Q: The target is endoribonuclease YbeY from Gammaproteobacteria.

Target sequence: MLDLQIESASTSIPAKTDIERFIVAALAAVDHPSDTELTIRIVDKTESAQLNKQYRQKDKATNVLSFPSTIPKEMNIQFLGDLVICAPILEAEAVEQGKTLSAHWAHICVHGCLHLLGYDHTEDNEAEIMEAIETRVLVAMGFSPPYTPA

Starting binder: MKKEEISEEDKEEFEEIQKKLEERYEKNVERLRKIRHPTFEIVRYLRALELLLEAFKEEEDAEMKRFIARFIIELFDELDELFEEDEEKERR

Structure prediction before any mutation:
């Protein structure tokens, strides 16, 4: 279940149903319940930079920030937490990388969802695992592999 | 883990707690509606509170219901601070 909050002036944000499809695909890839809930907040650069500075001590906007749920696991609530996605940065990145905007949105949504699930890419072996899952999910949805330039 | 069943006395207590928590939730939702561009943190807290209230209603173990209720109250107290910060910002 997706709670989608649009706080961006961008006119090229995917439909909620498309974003839901990306999230469900990510959950399925790791055998996580499909009725798992999360929030996606879509913002512009000002709010992204403010949150990145406040929570990551980096004074710049970024493509996605993930905020895992703080609800104790004992309460058995299927809620992953929040993603904050900066639409204008995704748009700039898609152009820079020669990707369709829809492919890049799919990748960032899957990437952020895996972070909320506890996957990480700080170490090389962890990055390989996470990137393999991302690639499998995107290819299954009909997108090009995200880490292999054409 | 050992579950503690809800007694008849506990049922009346939990119904009163639920009513008070739901009233507090609705007051905060109304408070949110007065904000043109609510902050990430305020919206995030209200979403968590919504899920926790549903979990409280459906939980059958008395010890867990008390734990959920205490956590909800803690989040409400933190949310009050966030609203106060936002209202001070608007006055400036």
């Amino acid at each position: 279940m997706l709670d989608l909050q649009i706080e961006s002036a961008s006119t090229s944000i995917p439909a909620k149903t498309d974003i839901e499809r990306f999230i469900v695909a990510a959950l399925a890839a790791v055998d996580h319940p499909s009725d798992t809930e999360l929030t996606i907040r879509i913002v512009d650069k000002t709010e992204s930079a403010q949150l990145n500075k406040q929570y990551r001590q980096k004074d710049k906007a970024t493509n996605v920030l993930s905020f895992p749920s703080t609800i104790p696991k004992e309460m058995n609530i299927q809620f992953l937490g929040d993603l904050v996605i900066c639409a204008p940065i995704l748009e700039a990145e898609a152009v820079e990388q020669g990707k369709t905007l829809s492919a890049h949105w799919a990748h960032i949504c899957v990437h952020g969802c895996l972070h909320l699930l506890g996957y990480d890419h700080t170490e090389d072996n962890e990055a390989e695992i996470m990137e393999a899952i991302e690639t499998r999910v995107l290819v299954a949805m009909g997108f090009s592999p995200p880490y292999t330039p054409a | 883990m050992k579950k503690e069943e809800i007694s008849e006395e506990d049922k009346e207590e939990f119904e009163e707690i639920q009513k008070k928590l739901e009233e507090r939730y609705e007051k905060n939702v109304e408070r949110l509606r007065k904000i043109r561009h609510p902050t990430f943190e305020i919206v995030r807290y209200l979403r968590a509170l919504e899920l926790l209230l549903e979990a409280f209603k459906e939980e059958e173990d008395a010890e867990m219901k008390r734990f959920i209720a205490r956590f909800i109250i803690e989040l409400f107290d933190e949310l009050d601070e966030l609203f106060e910060e936002d209202e001070e910002k608007e006055r400036r």

A: All structures and binding outcomes here come from computation, and none is a measurement.

Q: What happens with F to Y at position 40 and F to S at position 71 of the binder?

A: Predicted affinity is far lower, and the model finds no reliable placement for the binder. In the starting design, F40 in helix 2 nestles among the target's R41, L51, F67, D82 and V84, while F71 in helix 3 lies against the target's I71, P72 and M75. One site gains a hydroxyl and the other loses its ring, so either could be responsible. The starting design remains the baseline.

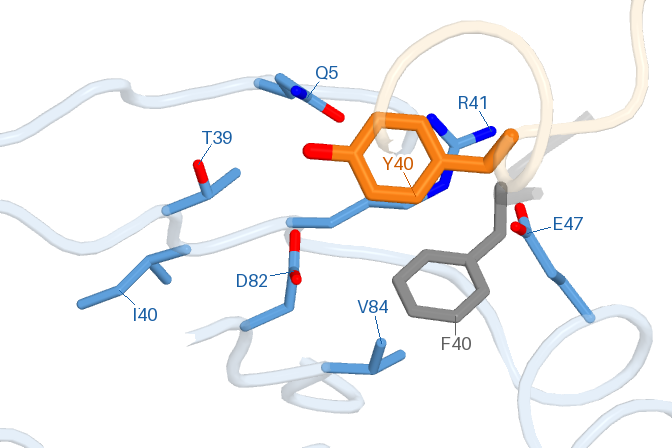
F to Y at position 40 near the target's R41, D82 and V84, with the variant laid onto the earlier pose, the old side chain gray, the new one orange and target residues blue. The close-ups each come from a single predicted structure, whose polar contacts are dashed; the discussion ignores those that don't recur across predictions.

Q: How about T to S at position 39 with F to L at position 71?

A: This variant underperforms badly in silico, with no dependable bound structure. The binder's loop residue T39 only grazes the target's R41, whereas its F71 covers a hydrophobic patch. Leucine may be a poor substitute for a flat ring against the target's P72, though the pairing leaves that unproven.

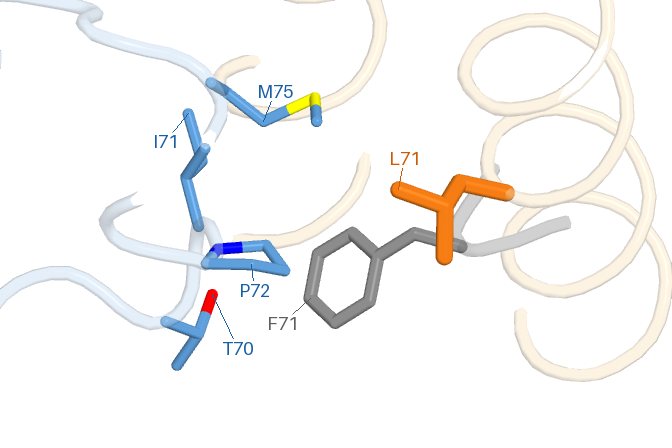
F to L at position 71, beside the target's I71, P72 and M75.

Q: And F to Q at position 40?

A: The binder is predicted to bind much more weakly, and its placement becomes uncertain. This edit stands alone, so it shows how much rests on the binder's F40. A polar, flexible glutamine probably cannot replace the ring's fit against the target's L51, F67 and V84.

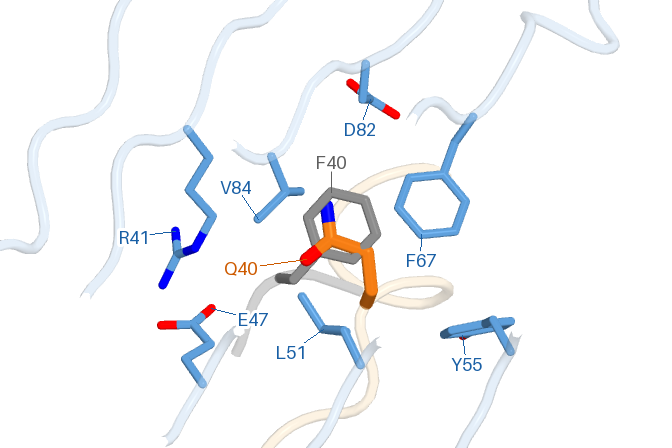
F to Q at position 40, among the target's R41, L51, F67 and V84.

Q: What comes of L to W at position 51 with I to Y at position 68?

A: By the model, binding is far less likely, and no convincing complex forms. The binder's L51 in helix 2 normally rests on the target's I77 and F79, and its I68 in helix 3 on the target's M75. Large rings may crowd these sites, but their separate effects are unknown.

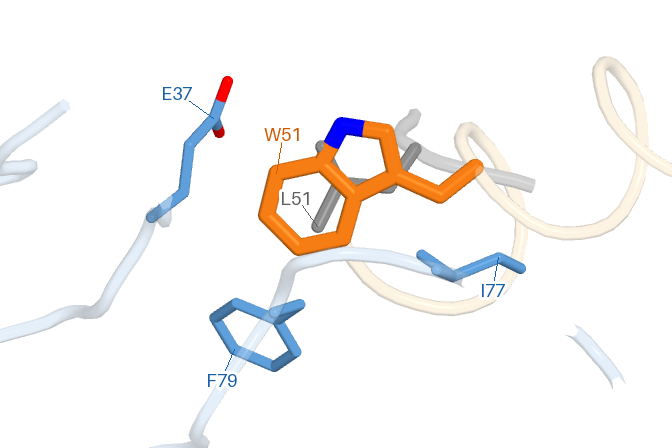
L to W at position 51, near the target's E37, I77 and F79.

Q: What does I to W at position 68 do?

A: It is predicted to diminish binding sharply. Tryptophan keeps the contact with the target's M75 and adds E74, but its neighbors shift. The binder's L52 trades the target's I71 for M75, its M64 leaves the target's E74, and its F67 leaves the target's M75. The rigid ring seems to disturb the packing around this stretch of the target.

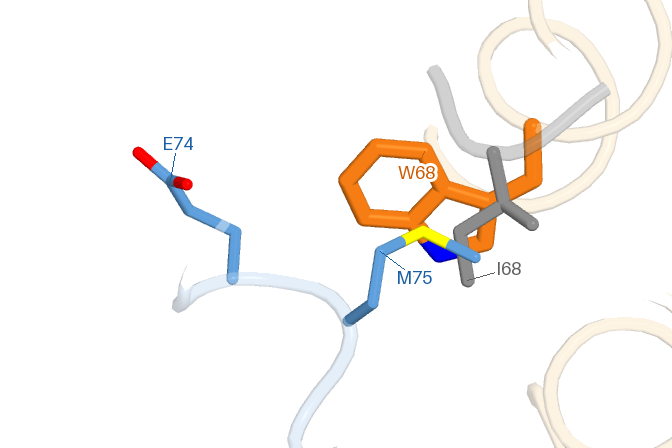
I to W at position 68, beside the target's E74 and M75.

Q: Take R to Q at position 44 and R to L at position 47.

A: Predicted affinity is much lower, and the model cannot seat the binder with any certainty. Both arginines are in helix 2. R44 forms a salt bridge with the target's D82 and a hydrogen bond to the backbone of its P68. R47 pairs with the target's E37 and leans on its F79. Neutral replacements cannot make those salt bridges, a plausible cause, though the loss cannot be divided between them.

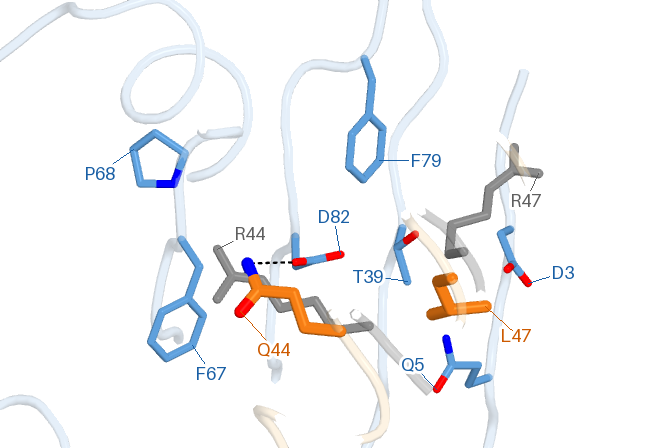
R to Q at position 44 and R to L at position 47, with the target's D3, P68, F79 and D82.

Q: What about R to E at position 44 with L to I at position 51?

A: The pair underperforms heavily in silico, leaving no trustworthy arrangement to inspect. Glutamate would put a negative charge beside the target's D82, where arginine supplies a positive one. Repulsion is a reasonable guess, but isoleucine's different branching could also spoil the fit against the target's I77 and F79.

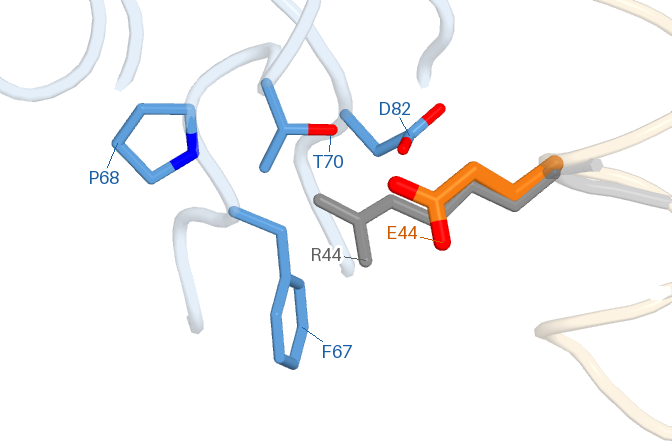
R to E at position 44, near the target's F67, P68 and D82.

Q: How does F to Y at position 40 fare by itself?

A: It is predicted to bind more weakly, though the drop is smaller than when serine at position 71 accompanies it. Tyrosine keeps phenylalanine's partners and adds a hydrogen bond to the target's D82. The binder's R47 also gains a salt bridge with the target's D3, but its P38 loses a backbone hydrogen bond to the target's R41. Making room for the hydroxyl may cost more than the new bonds return. The starting design is still the baseline.

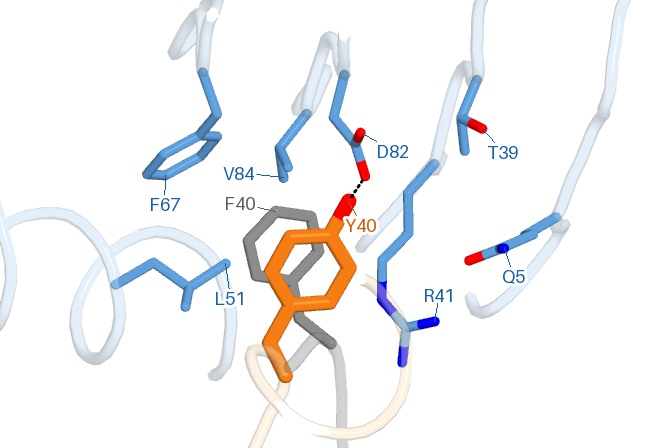
F to Y at position 40, surrounded by the target's R41, L51, F67, D82 and V84.

Q: And F to M at position 67?

A: Predicted affinity is about the same. The binder's F67 in helix 3 lies on the target's P72 and M75, while methionine only brushes the target's E74 and M75. This ring's packing appears dispensable, but the edit offers no clear gain and is not kept.

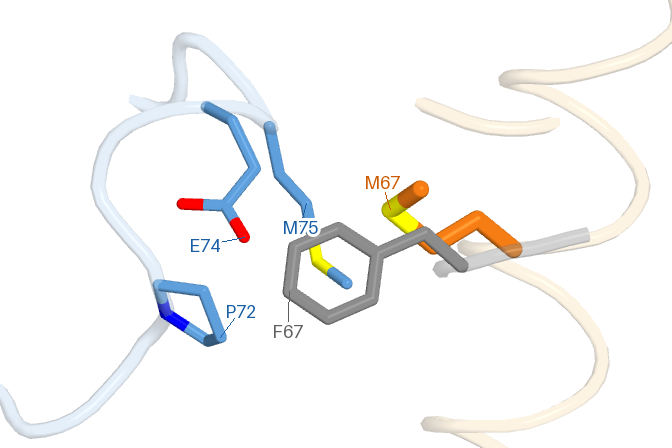
F to M at position 67, near the target's P72, E74 and M75.

Q: What follows from I to M at position 68?

A: The variant outperforms the baseline in silico. Both residues touch the target's M75, so the contacts alone do not explain the gain. Slender, flexible methionine may adapt to that surface better than branched isoleucine or a bulky ring. This variant becomes the baseline.

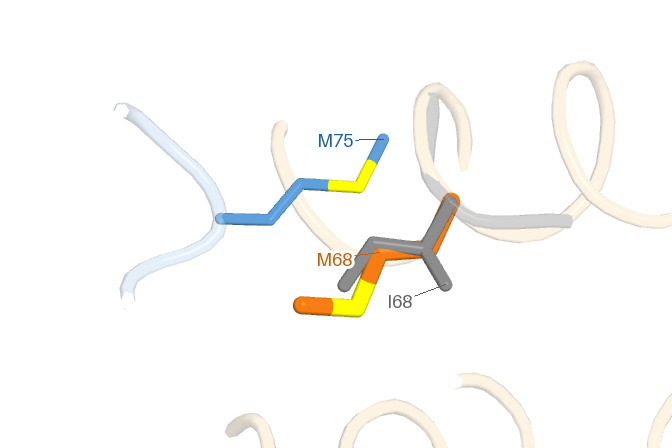
I to M at position 68, next to the target's M75.

Q: On that baseline, what about R to K at position 47 with F to Y at position 71?

A: Together they are predicted to boost binding. In this baseline, the binder's R47 forms salt bridges with the target's D3 and E37. Lysine preserves both and also lies against the target's T39 and F79. Tyrosine keeps the ring on the target's P72 and M75, lets go of its I71, and hydrogen bonds to the backbone of its T70. The binder's L51 also picks up the target's I77. Each edit retains the old chemistry while making new contacts, so neither can take sole credit. Both join M68 in the baseline.

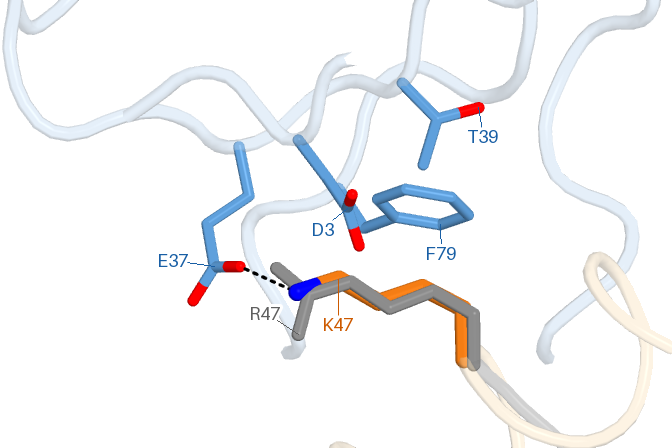
R to K at position 47, with the target's D3, E37, T39 and F79.

Q: What is the effect of P to S at position 38?

A: The model makes binding much less likely. The binder's P38, in the loop before helix 2, hydrogen bonds through its backbone to the target's R41, whereas serine only skims the target's E47. The binder's T39 now bonds to that arginine, but its V43 and K47 lose their packing against the target's Q5 and T39, respectively. Proline's rigidity probably holds the loop in a useful shape.

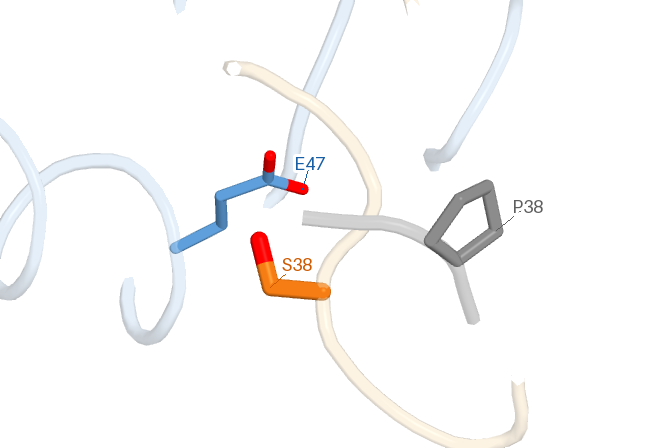
P to S at position 38 near the target's E47, with the old binder laid onto the new pose.

Q: And L to G at position 51?

A: Predicted affinity is far lower. Leucine covers the target's I77 and F79, while glycine hardly reaches even I77. Removing the side chain likely leaves that hydrophobic surface uncovered, and glycine may also loosen the binder's helix.

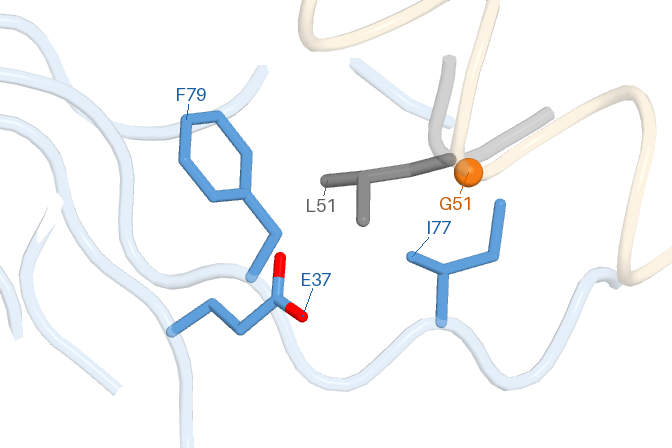
L to G at position 51, facing the target's E37, I77 and F79.

Q: How does K to W at position 47 do?

A: It underperforms the baseline in silico. Tryptophan still touches the target's D3, T39 and F79, but the salt bridges to its D3 and E37 are gone. That suggests this acidic spot values a positive charge over added bulk.

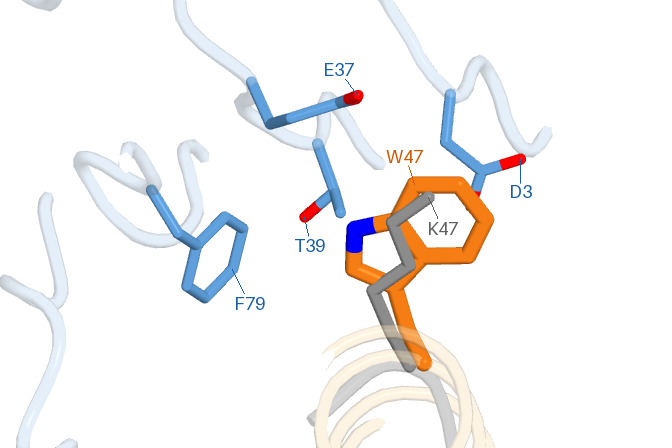
K to W at position 47, among the target's D3, E37, T39 and F79.

Q: What about P to S at position 38 together with V to S at position 43?

A: This variant is predicted to bind far more weakly. The binder's S38 has no lasting target contact, and its S43 in helix 2 merely grazes the target's Q5 and R41, where valine sits firmly on Q5. The binder's K47 loses the target's D3 and T39, and its F67 loses the target's P72, although its A48 gains the target's I71. Replacing the proline is already very costly alone, so valine's share is unclear.

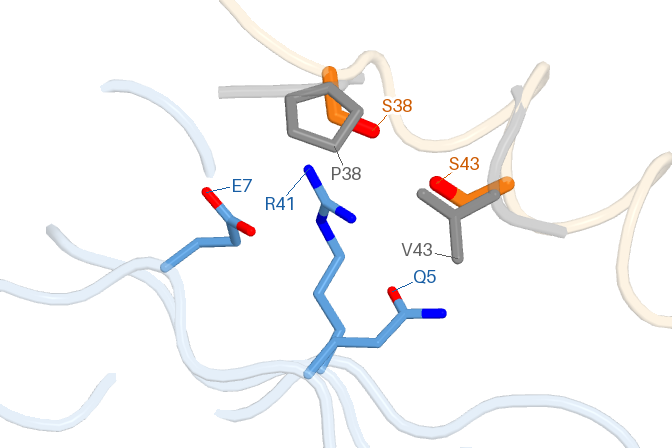
V to S at position 43 and P to S at position 38, with the target's Q5, E7 and R41.

Q: Consider L to K at position 51 with M to L at position 64.

A: The combination is predicted to diminish binding. Lysine keeps the target's F79 and forms a salt bridge with its E37, but gives up its I77. In helix 3, the binder's position 64 switches from the target's E74 to M75. The binder's V43 and K47 also slip off the target's Q5 and T39, respectively. The new charge pair may not repay the lost packing, though either edit could contribute.

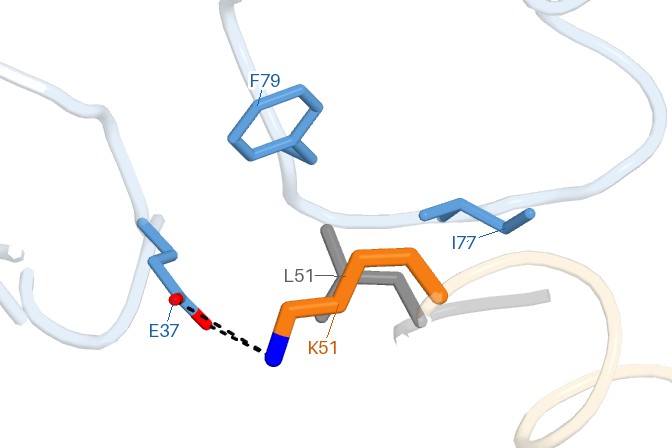
L to K at position 51, near the target's E37, I77 and F79.

Q: What happens with P to F at position 38 and R to K at position 44?

A: Binding is much less likely by the model, which settles on no credible complex. Lysine keeps the charge but may not reproduce arginine's simultaneous hold on the target's F67, D82 and P68 backbone. The loop also loses its proline, so this is no clean test of lysine.

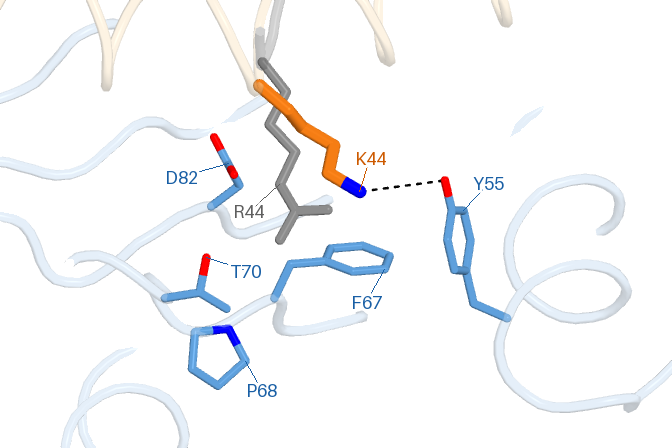
R to K at position 44, beside the target's F67, P68 and D82.

Q: And E to K at position 58 with F to R at position 67?

A: Predicted binding is essentially unchanged. The binder's position 58 in helix 2 makes no persistent target contact with either residue. Arginine at position 67 exchanges packing on the target's P72 and M75 for packing and a salt bridge with its E74, perhaps an even trade. Neither edit is kept.

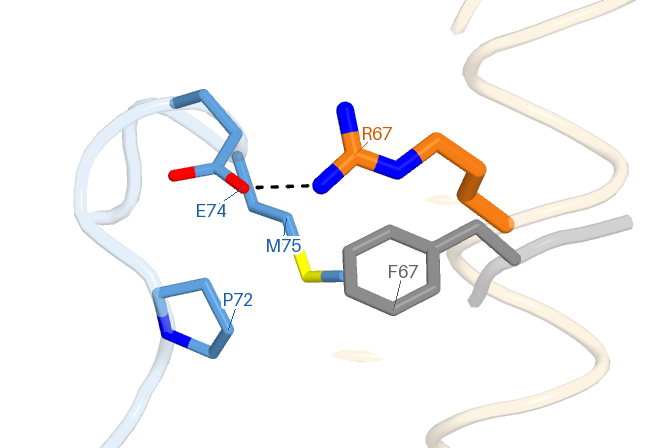
F to R at position 67, near the target's P72, E74 and M75.

Q: Which design comes out best overall?

A: It is the one carrying I to M at position 68, R to K at position 47 and F to Y at position 71. It is predicted to bind far more tightly than the starting design, and the model is confident in its interface.

Final binder: MKKEEISEEDKEEFEEIQKKLEERYEKNVERLRKIRHPTFEIVRYLKALELLLEAFKEEEDAEMKRFMARYIIELFDELDELFEEDEEKERR

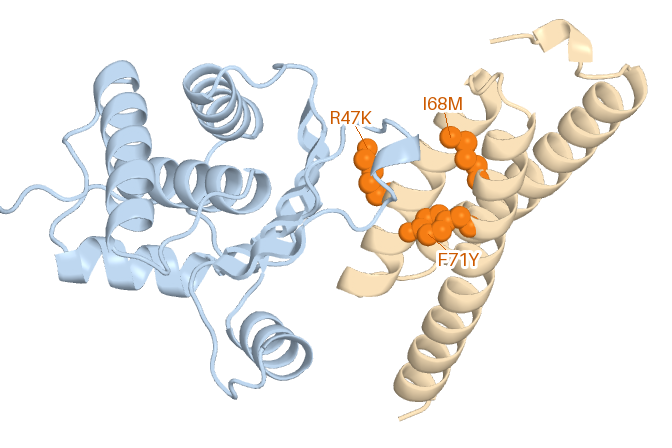
The final complex, with the target pale blue, the binder pale orange and side chains that differ from the start as orange spheres.

Q: What does this target want from a binder?

A: The predictions favor proline at binder position 38, whose backbone meets the target's R41, and phenylalanine at 40 against the target's L51, F67 and V84. They favor positive charges facing the target's acids, with arginine at 44 for D82 and lysine at 47 for D3 and E37, and leucine at 51 over the target's I77 and F79. In helix 3, flexible methionine suits position 68, and the preferred design has tyrosine at 71 reaching the target's T70 backbone. The evidence at 44 and 71, and for lysine over arginine at 47, comes only from paired edits.

The binder's E41, bonded to the target's Q54 and Y55, and its L52 and A55, against the target's I77, also line the interface but are untested. Positions 58 and 67 appear tolerant. The predictions argue against replacing the loop proline, adding polarity at 40, removing the charge at 47, stripping the side chain at 51 or placing a bulky ring at 68.